# A minibinder against a helical surface of an archaeal Toprim protein

The starting design was a 64-residue minibinder that laid two helices and a loop against a Toprim domain-containing protein from Archaea. Every structure and binding outcome described here was computed, and none was measured.

Target sequence: MRDPQETLEELEELLGQLREREEDKVILIEGRKDRLALSCLGIGGEILQVQDARGLFGVAEELARTGKEAIILTDWDRKGGHLAQLLRNALKANDVRFDDTIRSRLSMLCKKEIKDIESLPSFISFLVQSAAGG

Starting design: RREEEADRLILEAIDALRPLFEAYPEAFQFAARNWGKFSVEEWRELLEIGRRFRERIEERRRRQ

Co-folded model of the target and the binder:
């Protein structure tokens, strides 16, 4: 099992990368409440919700039109992984650059306990408590 | 539509609370521990708390 303090440190590094991202990098999320959770964690900037296959084509085309890049942060469950694959395909078809490594790293750190961004604030609080001896 | 109104309130409250979270990490931990458990009324109270804290910080800086 990973040490709670090491997990927390790696999560903070990833969250820091999201906070300090360039303005042309758009975070793509699955759930409405994922935006709320990102805001709670101090992550702002452009964030777009992609709920299904119909919406993802529009998002990919818009990013291509505006010259922006994507950071894929869909859920870490089976549905979220499928949506991530569909997003990768659509973004590639439109020559839009994207990152899915942050999602992969978050999944590796978190998927045994949580399945989505929405749950990150609570999970972090749990890790802080666990690292303090709780 | 009602969900959108609640979301806007929550985002506004988080924005207002940002200076408090930065000044008092324990306040952030309280919010994080209770994430998803606050009622709409509680979020309205949190928004007011954040606004008052921001006003006090701004007032203090003007006096300096």
């Amino acid at each position: 099992m990973r040490d709670p303090q090491e997990t927390l440190e790696e999560l903070e590094e990833l969250l820091g990368q999201l906070r300090e991202r360039e303005e042309d990098k758009v975070i793509l999320i699955e759930g409405r409440k994922d935006r709320l959770a990102l805001s709670c964690l101090g992550i702002g900037g452009e964030i777009l919700q992609v709920q299904d296959a119909r919406g993802l084509f529009g998002v990919a085309e818009e990013l291509a039109r505006t010259g922006k890049e994507a950071i894929i942060l869909t859920d870490w469950d089976r549905k979220g992984g499928h949506l991530a694959q569909l997003l990768r395909n659509a973004l590639k078809a439109n020559d839009v650059r994207f990152d899915d490594t942050i999602r992969s790293r978050l999944s590796m750190l978190c998927k045994k306990e949580i399945k989505d961004i929405e749950s990150l604030p609570s999970f972090i609080s749990f890790l802080v408590q666990s690292a303090a001896g709780g | 539509r009602r969900e959108e109104e609640a979301d806007r309130l929550i985002l506004e409250a988080i924005d207002a609370l940002r200076p408090l979270f930065e000044a008092y990490p324990e306040a952030f931990q309280f919010a994080a521990r209770n994430w998803g458990k606050f009622s709409v009324e509680e979020w309205r109270e949190l928004l007011e708390i954040g606004r008052r804290f921001r006003e006090r910080i701004e007032e203090r800086r003007r006096r300096q």

On the binder's first helix, Glu3 and Asp7 formed salt bridges with target Arg32, while Ile10 and Leu11 rested on target Leu36. Further along, Ile14 and Arg18 met the target around Ser39. The second helix presented Phe28, Gln29 and Ala32, and Trp35 reached in from a loop. All substitutions below were made in the binder.

## Around target Pro121, Ser39 and Val128

The first mutant was p.Ala32His. Binder Ala32 sat against target Pro121, with its backbone hydrogen-bonded to target Ser122. The model indicated a greatly weakened interface. The binder could no longer be placed reliably, perhaps because an imidazole ring needed more room than the methyl group it replaced.

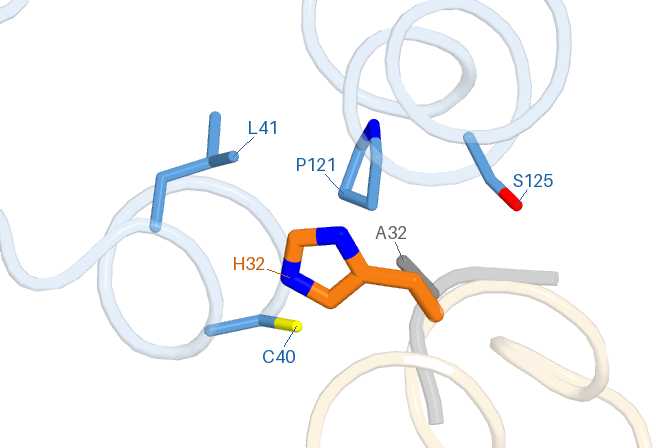
The p.Ala32His site, with the old side chain in gray, the new one in orange, and target Cys40, Leu41, Pro121 and Ser125 in blue. The close-ups each come from a single predicted structure, whose polar contacts are dashed; the text counts only contacts that most of the models share.

In p.Arg18Ala, a methyl group replaced the arginine side chain that hydrogen-bonded to the backbone of target Ser39. The predicted effect on binding was strongly negative, and no dependable complex emerged. Ser39 lay near the end of a target helix, where backbone carbonyls are often free to accept hydrogen bonds, so the arginine probably served as an anchor.

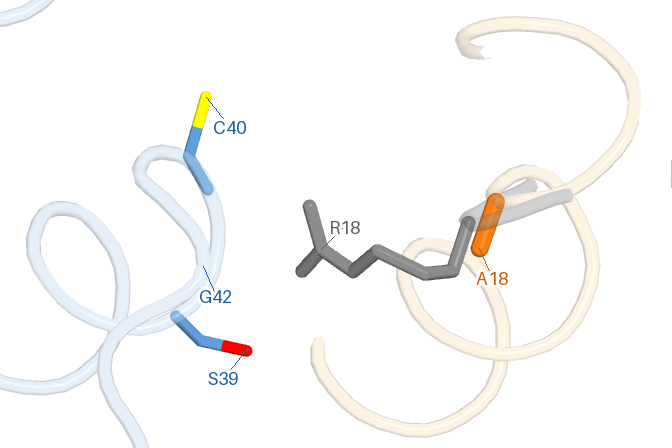
The p.Arg18Ala site beside target Ser39, Cys40 and Gly42.

The p.Gln29Val substitution changed a glutamine that leaned on target Val128. Computed binding strength was far lower than for the running best. With the docking uncertain, there were no new contacts to inspect. Valine is shorter, beta-branched and less comfortable in a helix, any of which might have outweighed its hydrophobic match to Val128.

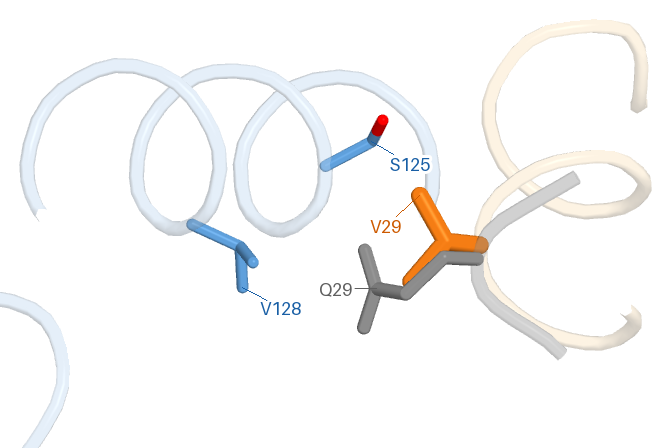
The p.Gln29Val site with target Ser125 and Val128.

Next, p.Arg18Lys put a different cation in place of the arginine bonded to the target's Ser39 backbone. The modelled complex seemed much more loosely bound and had no well-defined arrangement. Taken with the alanine result, this suggested that positive charge was insufficient, and that the reach and hydrogen-bonding geometry of the guanidinium mattered.

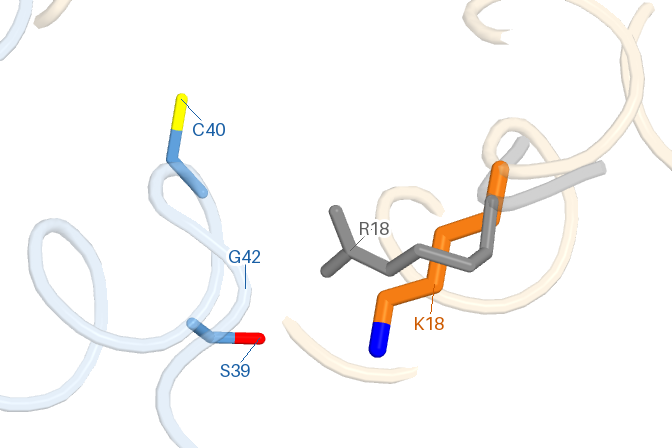
The p.Arg18Lys substitution near target Ser39, Cys40 and Gly42.

## The patch around target Cys40

The p.Ile14Met mutant altered the residue lying across target Ser39 and Cys40. Predicted affinity declined steeply from the running best. No trustworthy binding mode remained, although one could suspect that the longer, more flexible methionine fitted this spot poorly.

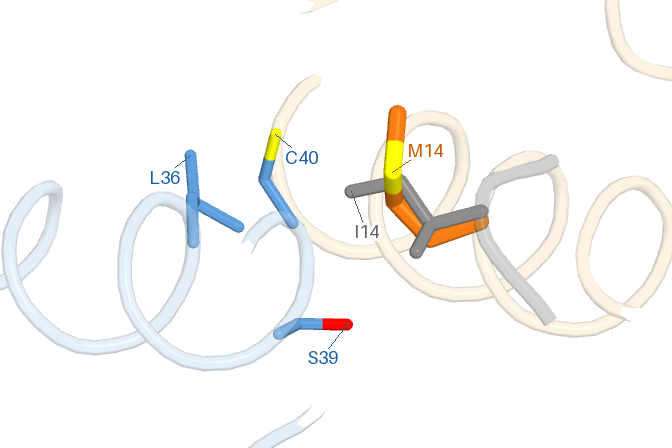
The p.Ile14Met site facing target Leu36, Ser39 and Cys40.

With p.Trp35Phe, the change fell on a ring that covered target Leu36, Ala37, Cys40 and Pro121 and hydrogen-bonded to the backbone of target Glu118. The computed outcome was no real change in binding, and tryptophan was retained. Phenylalanine kept the same packing partners without the hydrogen bond, implying that nonpolar coverage was the main contribution here.

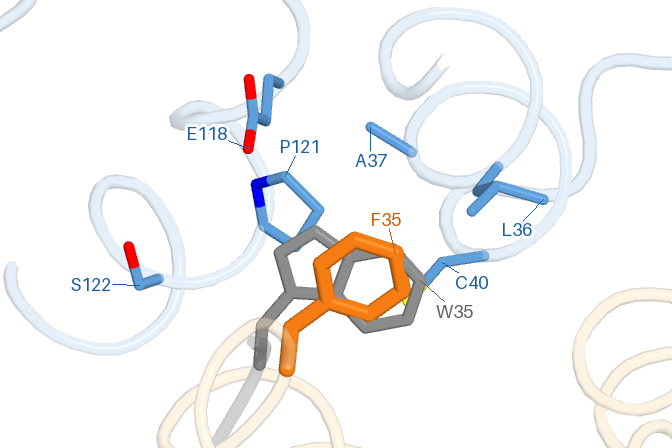
The p.Trp35Phe site among target Leu36, Ala37, Cys40, Glu118 and Pro121.

In p.Ala32Gln, a flexible polar side chain replaced the alanine against target Pro121. According to the model, the interface became much weaker. As with histidine, the binder found no convincing position, which again pointed to limited space.

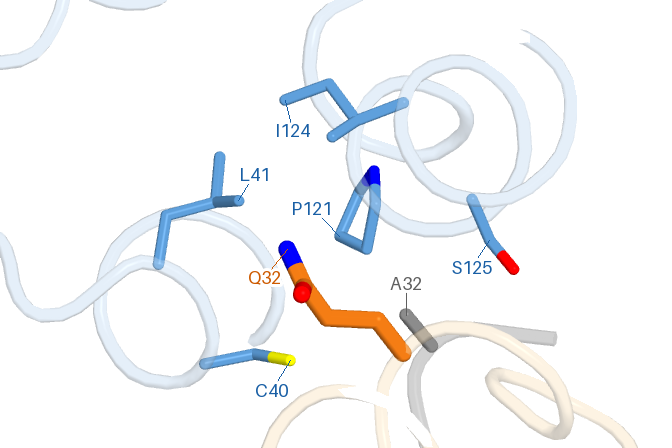
The p.Ala32Gln site with target Cys40, Leu41, Pro121, Ile124 and Ser125.

The p.Ile14Leu substitution exchanged the isoleucine on target Ser39 and Cys40 for its isomer. The predicted effect on binding was positive, and this mutant became the running best. Leucine touched the same residues, so the contacts alone did not explain the gain. Moving the branch outward may have improved the fit or steadied the helix, without methionine's length and flexibility.

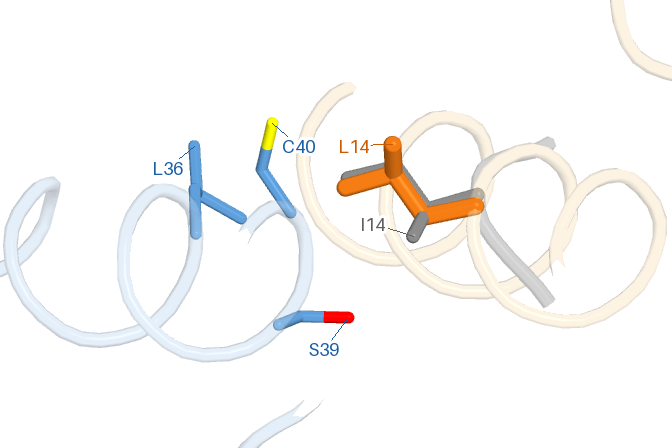
The p.Ile14Leu substitution opposite target Leu36, Ser39 and Cys40.

On that background, p.Trp35Tyr replaced the indole that spanned target Leu36, Ala37, Cys40 and Pro121 and bonded to the Glu118 backbone. Modelled binding was far weaker than for the running best, and the binder's placement became unreliable. Since phenylalanine had been tolerated, the hydroxyl was the likely cause, either crowding the site or being buried without a partner.

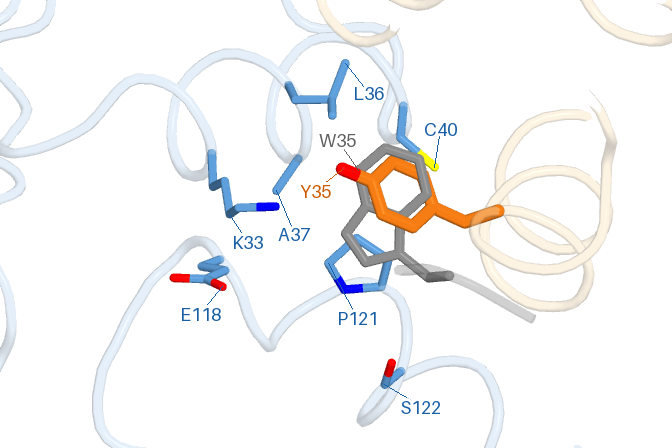
The p.Trp35Tyr site among target Lys33, Leu36, Ala37, Cys40, Glu118 and Pro121.

## The near end of the binder's first helix

The p.Ala6Glu mutant changed an alanine that had no consistent contact with the target. The predicted complex seemed more tightly bound, and Glu6 was carried forward with Leu14. The glutamate made no persistent contact either, leaving the gain unexplained at the interface. Helix stabilization or longer-range attraction to target Arg32 and Arg35 was possible, but remained conjecture.

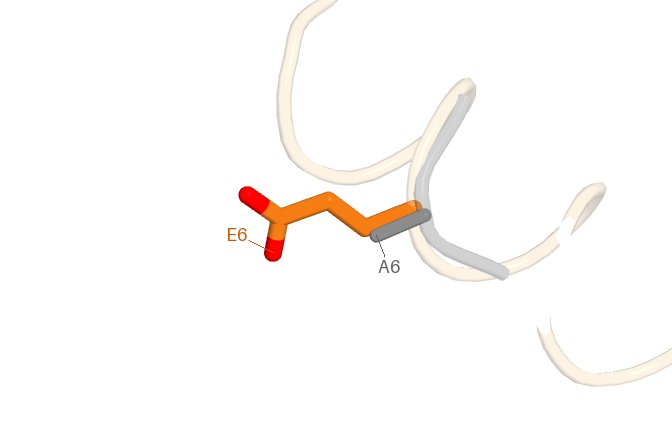
The p.Ala6Glu site, with no target residue near enough to be shown.

## Where the binder helices flank target Cys40

In p.Phe28Glu, a carboxylate replaced a ring that by then rested on target Cys40 and Leu41. Expected affinity dropped far below that of the running best. The prediction did not settle on a bound geometry, plausibly because nonpolar packing had been traded for a charge that was costly to bury.

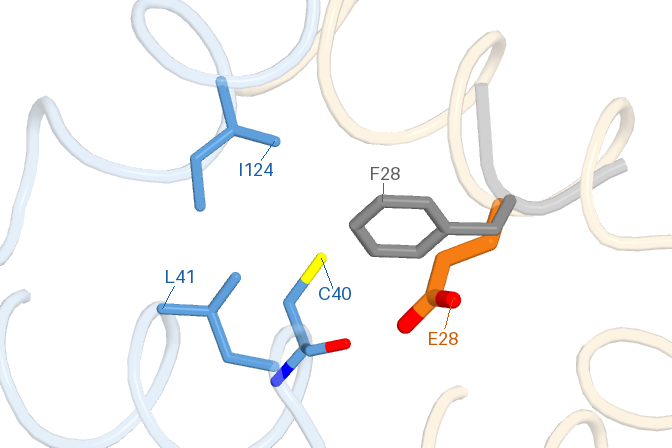
The p.Phe28Glu mutant overlaid on the earlier design's pose, with target Cys40, Leu41 and Ile124.

The p.Leu14Asn substitution put an amide of similar shape where leucine met target Ser39 and Cys40. The outcome was a large predicted loss of binding. Asparagine still touched both residues, but binder Arg18 lost a hydrogen bond that the running best made to the target's Cys40 backbone, and binder Phe28 lost contact with target Leu41. A polar group here apparently disturbed the seating of both helices.

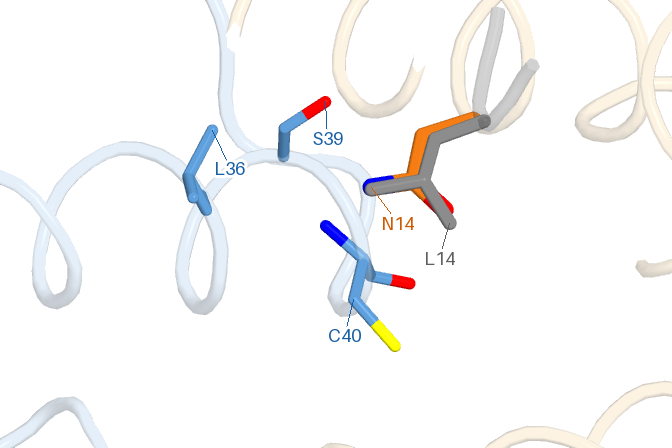
The p.Leu14Asn site against target Leu36, Ser39 and Cys40.

Then p.Ala31Val enlarged a second-helix alanine that made no regular contact with the target. The model indicated a stronger interface, and Val31 joined Glu6 and Leu14 in the running best. The valine only grazed target Cys40. It may have filled a small gap or firmed up the binder's own packing, but so light a contact was hardly a full explanation.

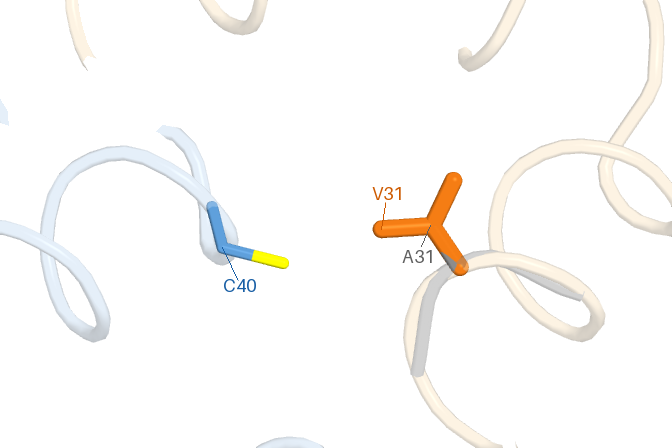
The p.Ala31Val site with target Cys40.

## The faces at target Pro121 and Leu36

One position along, p.Ala32Val made the same exchange at the alanine resting on target Pro121. Its computed effect on binding was negative. Valine kept that contact and also reached target Ser125, so touching more of the target did not help. Even modest added bulk probably hindered the close approach of the helix.

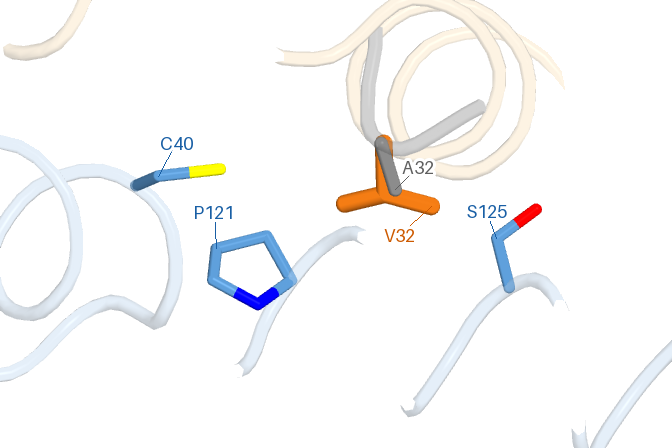
The p.Ala32Val site with target Cys40, Pro121 and Ser125.

The p.Ala32Trp mutant placed an indole where that alanine met target Pro121. Predicted binding strength fell far below the running best, and no credible docked structure was obtained. Histidine, glutamine, valine and tryptophan differ widely in chemistry, so excess size was the simplest explanation for all four.

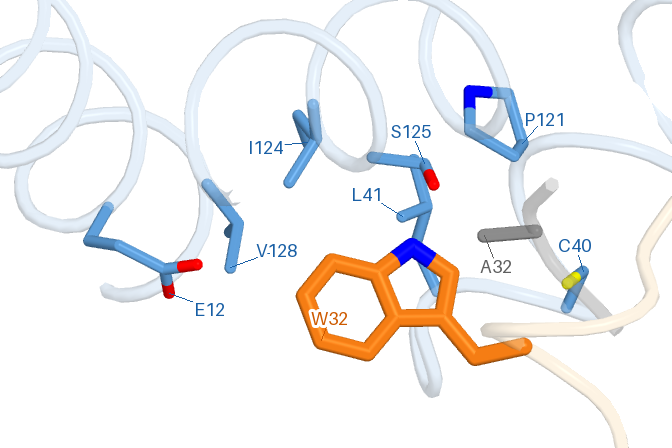
The p.Ala32Trp site among target Cys40, Leu41, Pro121, Ile124, Ser125 and Val128.

In p.Leu11Tyr, an aromatic ring replaced a leucine that now lay against target Arg35 and Leu36. The modelled complex seemed more loosely bound, and leucine stayed. Tyrosine preserved those contacts and added target Ser39, so no missing contact accounted for the decline. The rigid, more polar ring may simply have fitted less snugly.

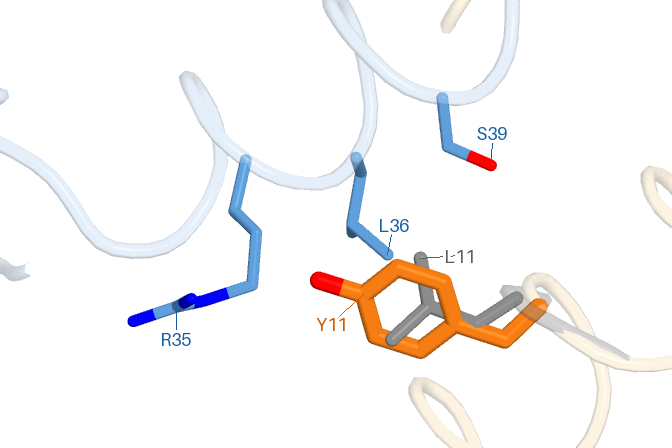
The p.Leu11Tyr site beside target Arg35, Leu36 and Ser39.

## The interface as a whole

The best design of the series was p.Ala6Glu/p.Ile14Leu/p.Ala31Val. Its predicted binding was far better than that of the starting design, and its interface was modelled with confidence.

Final design: RREEEEDRLILEALDALRPLFEAYPEAFQFVARNWGKFSVEEWRELLEIGRRFRERIEERRRRQ

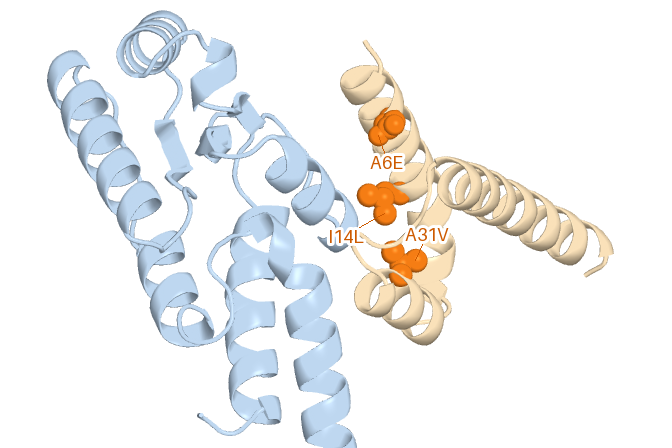
The final complex, with the target in pale blue, the binder in pale orange, and side chains that differ from the start as orange spheres.

The predictions favored a closely fitted nonpolar surface over target Leu36, Cys40, Leu41 and Pro121. On the binder, that meant leucine at positions 11 and 14, phenylalanine at 28, valine at 31, a small alanine at 32, and tryptophan or phenylalanine at 35. Around this core they favored Arg18 for the backbone of target Ser39 and Cys40, Gln29 against target Val128, and glutamate at position 6 despite its lack of direct contact. Binder Glu3 and Asp7 still paired with target Arg32, and Ile10 with target Leu36, although those positions were never varied.

The changes to avoid, by the same predictions, were added bulk at binder position 32, asparagine or methionine at 14, a negative charge at 28, tyrosine at 11 or 35, valine at 29, and replacement of Arg18 even by lysine.